Minibinder designs against Cmr5

A phenylalanine on a helix was the most distinctive residue of this site on Cmr5, a protein of the type III-B CRISPR (RAMP) module from Pyramidobacter. Around it lay a leucine, cysteines, serines and a glutamine, along with an arginine and a lysine. All structures and outcomes here came from a model's predictions, and none from a lab experiment.

Target sequence: MLTNGQKMARAAFTAVKKVCAGGKYEDYKRFALSFPCLIHSCGLVQAATFADAKGQTKYLEGLQEVLQNVETGCSDDLVASAREADLKEYMRLSRRALEAAAWIKRCCESLDGAENGGPR

Starting binder, 65 residues: SSKQIERVIKKLEKEIEKFERKIRRKRAERKNDNDDDDDEELEDLEVMLELLEEMFEFYEDIRDQ

Modelled complex:
Amino acid sequence: MLTNGQKMARAAFTAVKKVCAGGKYEDYKRFALSFPCLIHSCGLVQAATFADAKGQTKYLEGLQEVLQNVETGCSDDLVASAREADLKEYMRLSRRALEAAAWIKRCCESLDGAENGGPR
Amino acid sequence: SSKQIERVIKKLEKEIEKFERKIRRKRAERKNDNDDDDDEELEDLEVMLELLEEMFEFYEDIRDQ
């Protein structure tokens, strides 16, 4: 039985690798490295709304996939889920989303470390 | 709500000021060196600041219509 952290990590790695294979990884990475901070500073619905407005579709899809591995309440539309959740569900979704975003960030940093060798 | 949006804007202002200070310090450090090193940290800070400013402008536009 995998822990929730192991499930998120595996899903995050899969999501990041899809983008690497599809191109435009540098745009994705720059956004992914910043997104946990955006959630922390402004809240999930605000950060996700901004991501959608900036056309960060691949990032949001990856985040949704990670959440679906450990969360049954997240639909295939994270912005809508966050907007429609009552307070209790929103707080839970926000905590899970921050964890998922942190795993995606760690996966991106791991690829940077292997390629560049420099500290971050 | 309008109150929530104003809180978001104020939080973004604080984060922007924080990153602006970090960038100013880092630039001053580079001016004092002979600059043999490229500094990816400065680039990372500048990217974060740009995203924060874009998010700030996005929510200002929503507030102001």

The binder met the site with two helices. From the first, its Val8, Lys11 and Leu12 reached target Ser41, Cys42 and Gln46. The second stretched from target Arg30 to Phe50, Ala53 and Lys54. Each design made a few swaps, always in the binder, and was compared with the template, meaning the best design up to that point.

The first design swapped glutamate 54 to aspartate, phenylalanine 58 to isoleucine and tyrosine 59 to tryptophan, and ranked worse than the start. It could not be placed reliably on the target. Binder Glu54 had formed a salt bridge with target Lys54, while Phe58 had covered target Thr49, Phe50 and Ala53. A shorter acid and a missing ring may have weakened both contacts, though the swaps could not be separated.

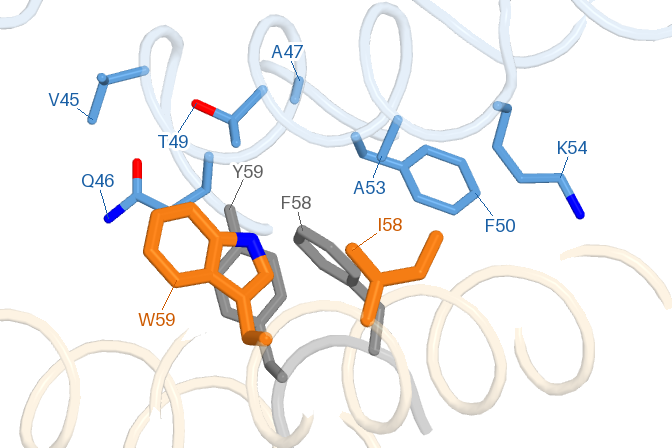
Phenylalanine 58 to isoleucine and tyrosine 59 to tryptophan near target Gln46, Thr49 and Phe50, with old side chains gray, new ones orange and target residues blue. Throughout, dashed lines are the polar contacts of just the one model drawn; some don't hold up in repeat predictions, and the text doesn't count them.

Methionine 55 to leucine, with tyrosine 59 to tryptophan, gave a predicted gain and became the template. On the second helix, Leu55 kept methionine's contacts with target Leu38, Cys42 and Phe50 but gave up Gln46 and Ala47. Trp59 kept the hydrogen bond to the backbone of target Gln46 and also reached Thr49. The less flexible leucine, the broader ring, or both may have suited this largely nonpolar patch.

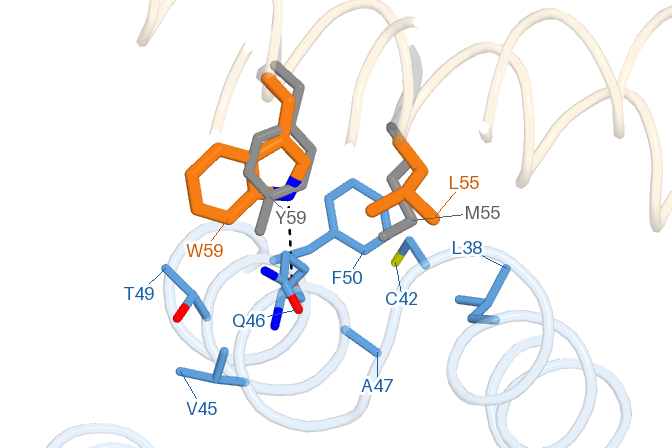
Methionine 55 to leucine and tyrosine 59 to tryptophan beside target Leu38, Cys42, Gln46, Thr49 and Phe50.

Swapping leucine 12 to tyrosine and aspartate 37 to threonine scored far below the template. The binding position became uncertain. Binder Leu12 had rested against target Ser41 and Cys42, whereas binder Asp37 had no regular partner. Crowding by the tyrosine ring was therefore the likelier explanation.

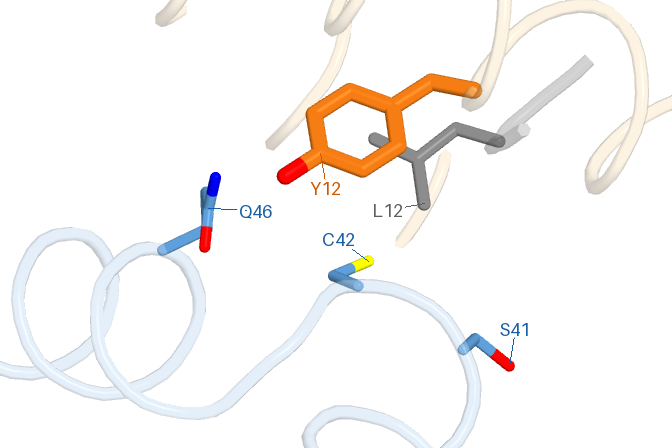
Leucine 12 to tyrosine by target Ser41, Cys42 and Gln46.

Valine 8 to isoleucine, leucine 51 to phenylalanine and phenylalanine 58 to isoleucine together brought a large predicted loss. No dependable complex emerged. In the template, Val8 had touched target Gln46 and Leu51 had touched target Arg30. Both grew while position 58 again lost its ring, so crowding, lost coverage or both could have been responsible.

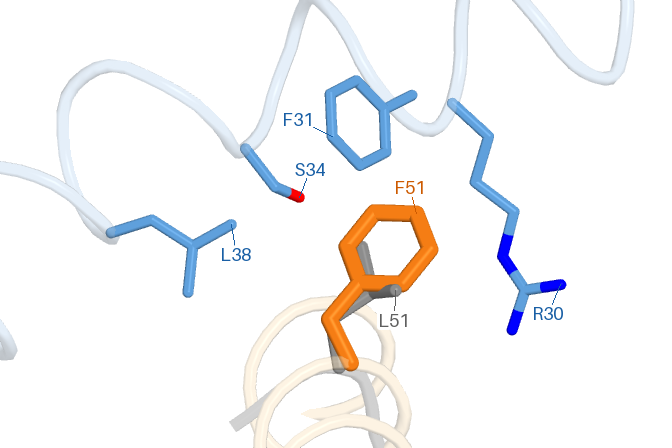
Leucine 51 to phenylalanine among target Arg30, Phe31, Ser34 and Leu38.

A design with leucine 52 to alanine and tryptophan 59 to tyrosine ranked far worse. Its placement was unresolved. Binder Leu52 had leaned on target Leu38, a nonpolar contact that alanine was probably too short to make. Tyrosine had already served at 59 in the starting design, which made the alanine more suspect.

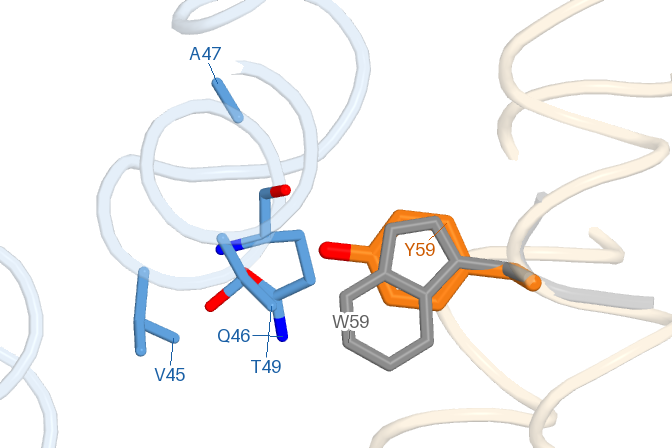
Tryptophan 59 to tyrosine near target Gln46 and Thr49, with the variant laid onto the earlier design's pose.

Glutamate 40 to tryptophan, leucine 51 to glutamate and leucine 55 to tyrosine scored below the template. Binder Trp40 lost the contact with target Arg120. Glu51 traded target Arg30 for Ser34 and a salt bridge with Lys54, and Tyr55 hydrogen-bonded to the backbone of target Leu38 and Ala47. Meanwhile binder Leu52 came away from target Leu38. The new polar bonds may not have repaid the cost of fitting a bulky, polar side chain into a nonpolar patch.

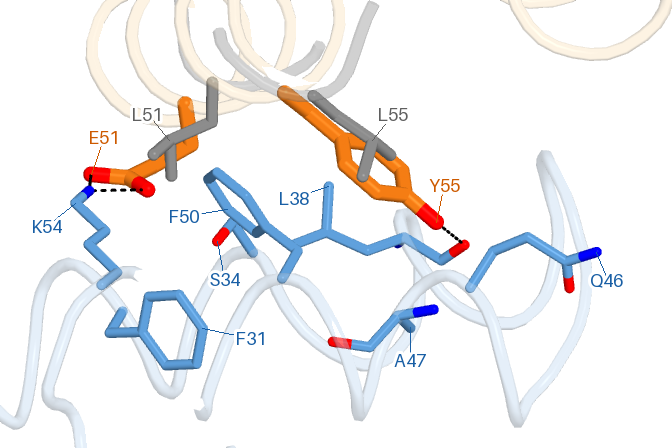
Leucine 55 to tyrosine and leucine 51 to glutamate near target Ser34, Leu38, Ala47, Phe50 and Lys54.

Pairing leucine 51 to valine with glutamate 54 to phenylalanine produced a large predicted loss. The model found no convincing arrangement. Valine shortened the side chain that had reached target Arg30, and it favors helices less than leucine does. Phenylalanine could not replace the salt bridge to target Lys54, so either swap may have hurt.

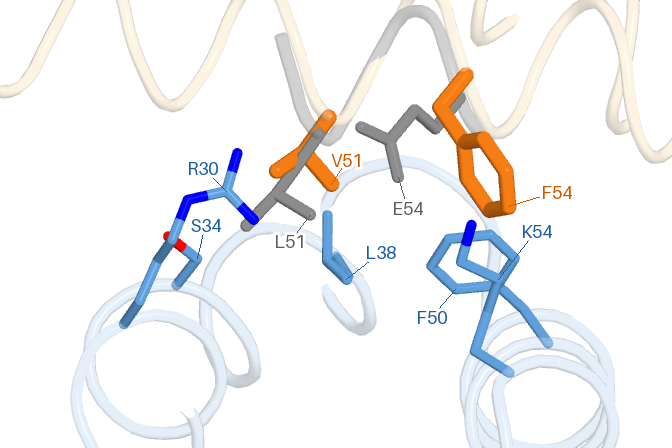
Leucine 51 to valine and glutamate 54 to phenylalanine near target Arg30, Phe50 and Lys54, with the variant laid onto the earlier design's pose.

Lysine 11 to arginine, aspartate 44 to glutamine and methionine 48 to isoleucine ranked far better, and all three entered the template. Lys11 had hydrogen-bonded to the backbone of target His40. Arg11, with more donor groups, bonded to the backbone of both His40 and Ser41, and binder Glu15 gained a hydrogen bond to Ser41 too. Position 44 went from grazing target Arg120 to grazing Leu33, while Ile48 kept methionine's contacts with target Ser34 and Cys37. The richer bonding around Ser41 was a plausible cause, but no swap was tested alone.

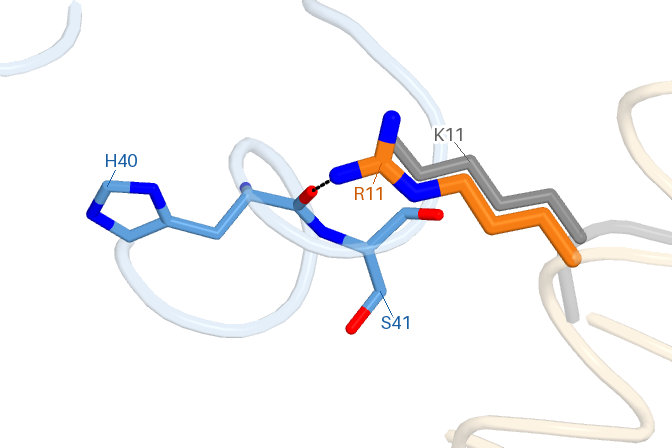
Lysine 11 to arginine beside target His40 and Ser41.

With glutamine 44 to tryptophan and glutamate 50 to histidine, the design scored far below the new template. Trp44 made fuller contact with target Leu33 than glutamine had. Binder His50, however, only brushed target Arg30, where glutamate had formed a salt bridge. Losing that charge pair may have outweighed the added nonpolar contact.

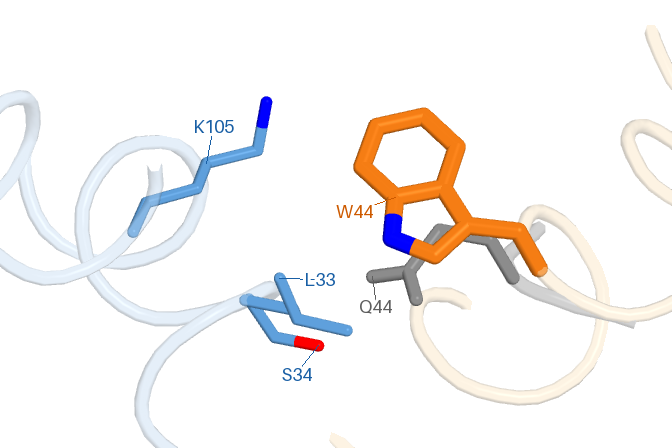
Glutamine 44 to tryptophan near target Leu33, Ser34 and Lys105.

Glutamate 15 to aspartate plus phenylalanine 58 to glutamine was a large predicted loss. The binder had no trustworthy placement. The first swap shortened the first-helix side chain bonded to target Ser41. The second put a polar amide where a ring had covered target Thr49, Phe50 and Ala53, probably a poor match for that surface.

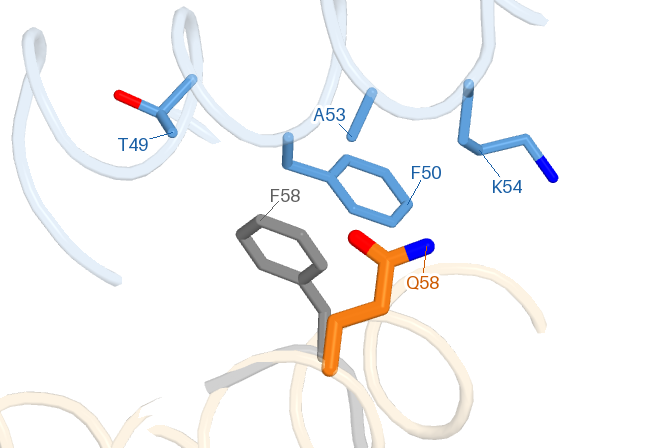
Phenylalanine 58 to glutamine by target Thr49, Phe50 and Ala53, with the variant laid onto the earlier design's pose.

Swapping leucine 12 to alanine and aspartate 61 to asparagine ranked worse. Ala12 no longer reached target Ser41 and Cys42, and binder position 61 had no lasting partner before or after. Taken with the earlier tyrosine, this suggested that position 12 suited a medium-sized nonpolar side chain.

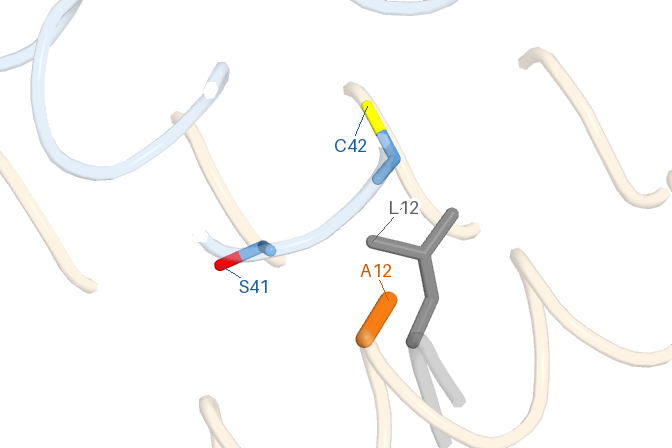
Leucine 12 to alanine facing target Ser41 and Cys42.

Valine 8 to leucine and phenylalanine 58 to aspartate scored far below the template. The prediction gave no clear binding position. Leucine added bulk beside target Gln46, and aspartate replaced the ring against target Phe50 with a small charged group. Burying that charge would be costly, although the leucine may also have contributed.

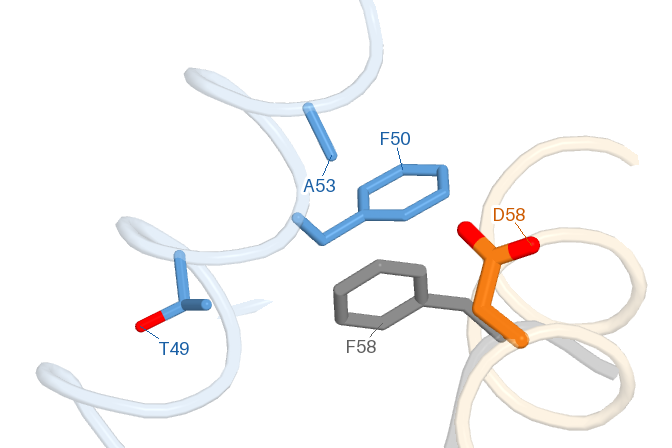
Phenylalanine 58 to aspartate at target Thr49, Phe50 and Ala53, with the variant laid onto the earlier design's pose.

Combining glutamate 15 to aspartate with leucine 52 to valine gave a large predicted loss. Asp15 still hydrogen-bonded to target Ser41, but Val52 only skimmed target Leu38 and Ser41, where leucine had sat firmly against Leu38. The contacts pointed toward position 52, though both new residues also form helices less readily than those they replaced.

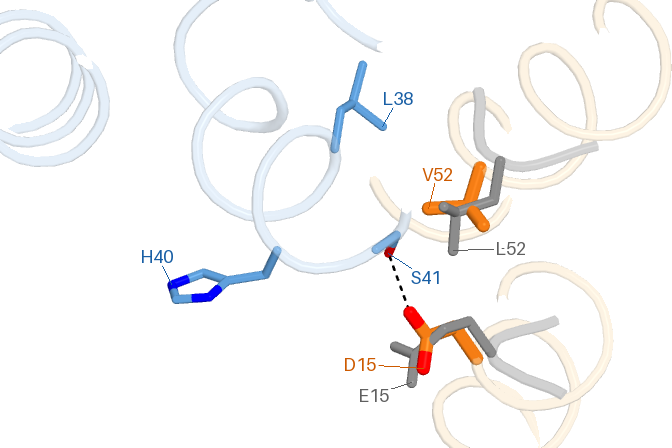
Glutamate 15 to aspartate and leucine 52 to valine near target Leu38, His40 and Ser41.

Valine 8 to threonine with tryptophan 59 to tyrosine ranked about level with the template, which was kept. Thr8, similar in shape to valine, still touched target Gln46. Tyr59 lost target Thr49 but retained the hydrogen bond to the Gln46 backbone. Either ring thus seemed workable, adding to the suspicion that alanine 52 had caused the earlier loss alongside Tyr59.

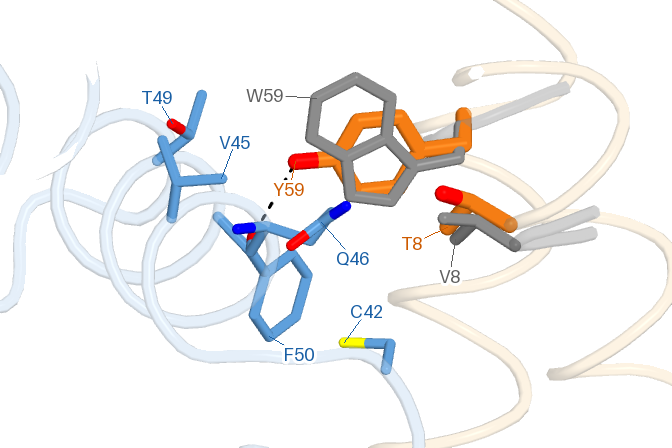
Tryptophan 59 to tyrosine and valine 8 to threonine around target Cys42, Gln46 and Thr49.

Leucine 52 to isoleucine and phenylalanine 58 to tyrosine scored below the template. Tyr58 preserved the contacts with target Thr49, Phe50 and Ala53, whereas Ile52, like valine, made only glancing contact with target Leu38 and Ser41. Branching close to the backbone appeared to suit position 52 poorly, though a cost from tyrosine's hydroxyl could not be excluded.

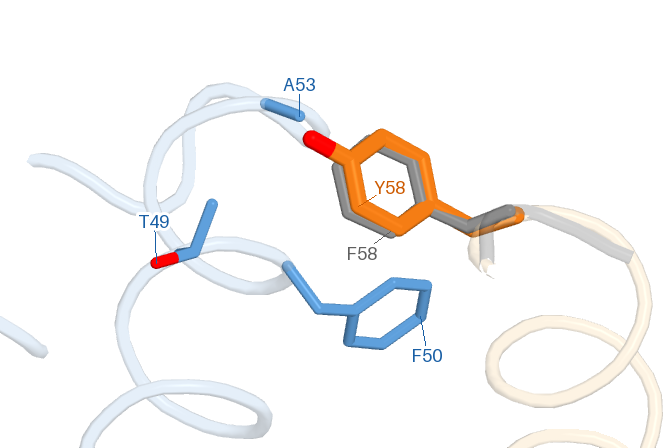
Phenylalanine 58 to tyrosine against target Thr49, Phe50 and Ala53.

The design carrying leucine 52 to alanine and phenylalanine 58 to isoleucine ranked far worse. It could not be positioned with any certainty. The swaps trimmed the side chains that had met target Leu38 and Phe50, probably weakening two nonpolar contacts of the second helix at once.

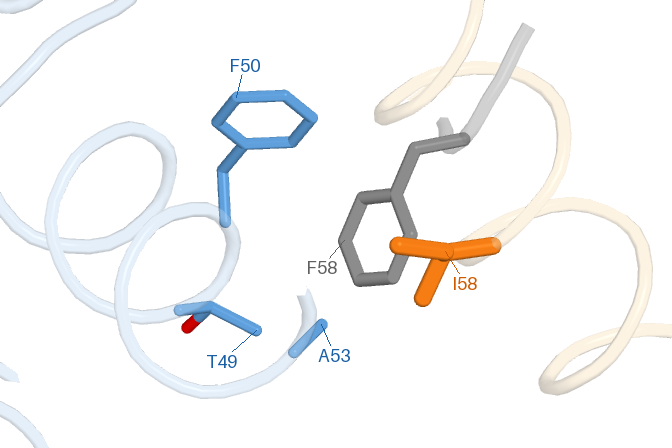
Phenylalanine 58 to isoleucine near target Thr49, Phe50 and Ala53.

Leucine 51 to tyrosine, glutamate 54 to glutamine and leucine 55 to arginine led to a large predicted loss. The complex was left in doubt. A big ring replaced the leucine beside target Phe31, the charge pairing with target Lys54 was removed, and a positive charge took the place facing target Leu38, Cys42 and Phe50. Any of these could have disrupted the fit.

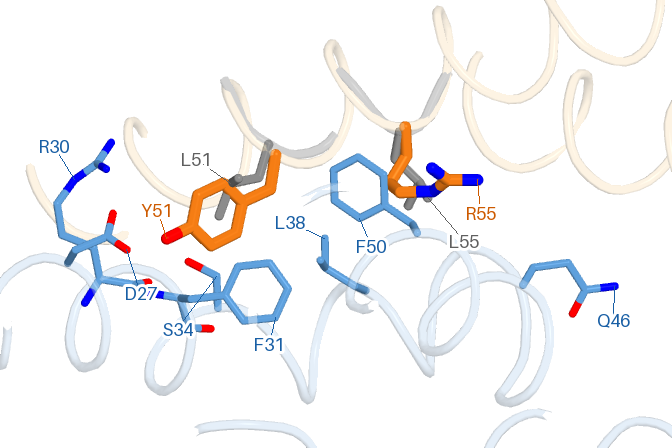
Leucine 51 to tyrosine and leucine 55 to arginine near target Phe31, Leu38 and Phe50, with the variant laid onto the earlier design's pose.

Valine 8 to threonine, this time with leucine 51 to histidine, scored above the template and replaced it. Leu51 had touched only target Phe31. His51 contacted target Arg30, Phe31, Ser34 and Leu38 and hydrogen-bonded to Ser34, although elsewhere binder Arg11 lost its bond to target His40. Thr8 stayed against target Gln46 and had earlier been part of a neutral result, so histidine was the likelier source of the gain. Its compact, polar ring may have fitted this mixed surface better than phenylalanine or tyrosine.

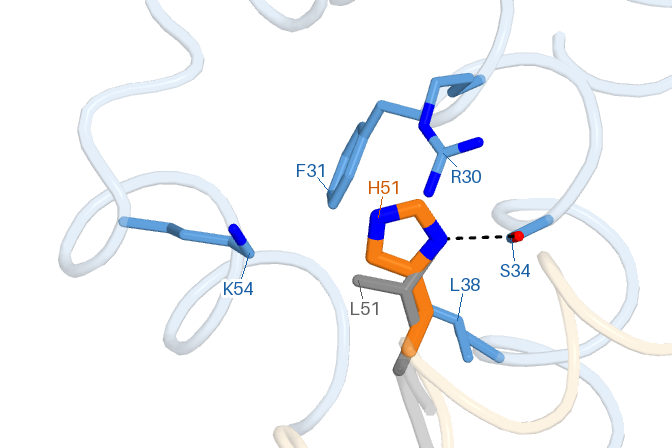
Leucine 51 to histidine among target Arg30, Phe31, Ser34 and Leu38.

Lysine 18 to arginine and asparagine 34 to proline scored about even with the template and were not carried forward. Neither binder position, 18 on the first helix or 34 in the loop, held a consistent contact before or after. Binder Arg11 regained its bond to the backbone of target His40, without a clear benefit.

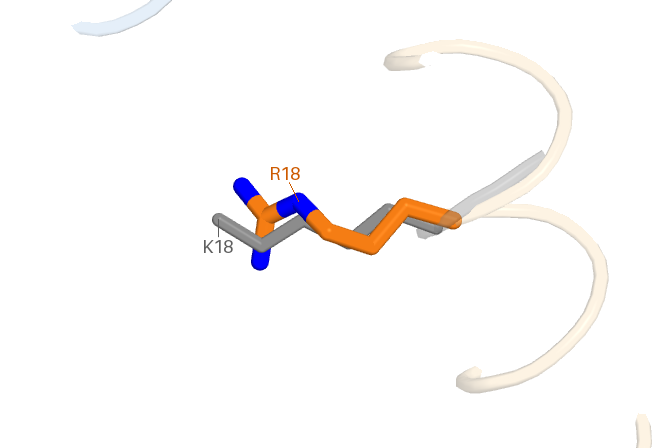
Lysine 18 to arginine, with no target residue close enough to be drawn.

The best design overall was the one that introduced His51. It ranked far better than the start and had a confidently predicted interface, carrying Thr8, Arg11, Gln44, Ile48, His51, Leu55 and Trp59 as its swaps.

Final sequence: SSKQIERTIKRLEKEIEKFERKIRRKRAERKNDNDDDDDEELEQLEVILEHLEELFEFWEDIRDQ

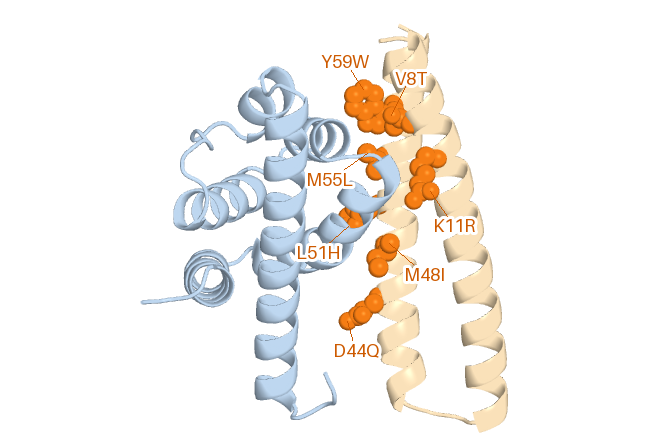
The whole final complex, with the target pale blue, the binder pale orange and side chains that differ from the start as orange spheres.

The predictions favored a nonpolar core on the binder's second helix: leucine at 52 against target Leu38, leucine at 55 against Leu38, Cys42 and Phe50, and phenylalanine at 58 over Thr49, Phe50 and Ala53. Beside these, they favored isoleucine at 48 near target Cys37, histidine at 51 bonding to target Ser34, and tryptophan or tyrosine at 59 bonding to the backbone of target Gln46. Binder glutamates at 50 and 54 paired with target Arg30 and Lys54. On the first helix, the preferred set was a small residue at 8, leucine at 12, and Arg11 and Glu15 bonding to target Ser41.

The predictions argued against removing the ring at 58, shortening or rebranching Leu52, and giving up either salt bridge. They also disfavored a much larger or smaller residue at 12, tyrosine or arginine at 55, and large aromatic rings at 51. Because every design combined swaps, these preferences remained inferences, best supported where several designs agreed, as at 52 and 58.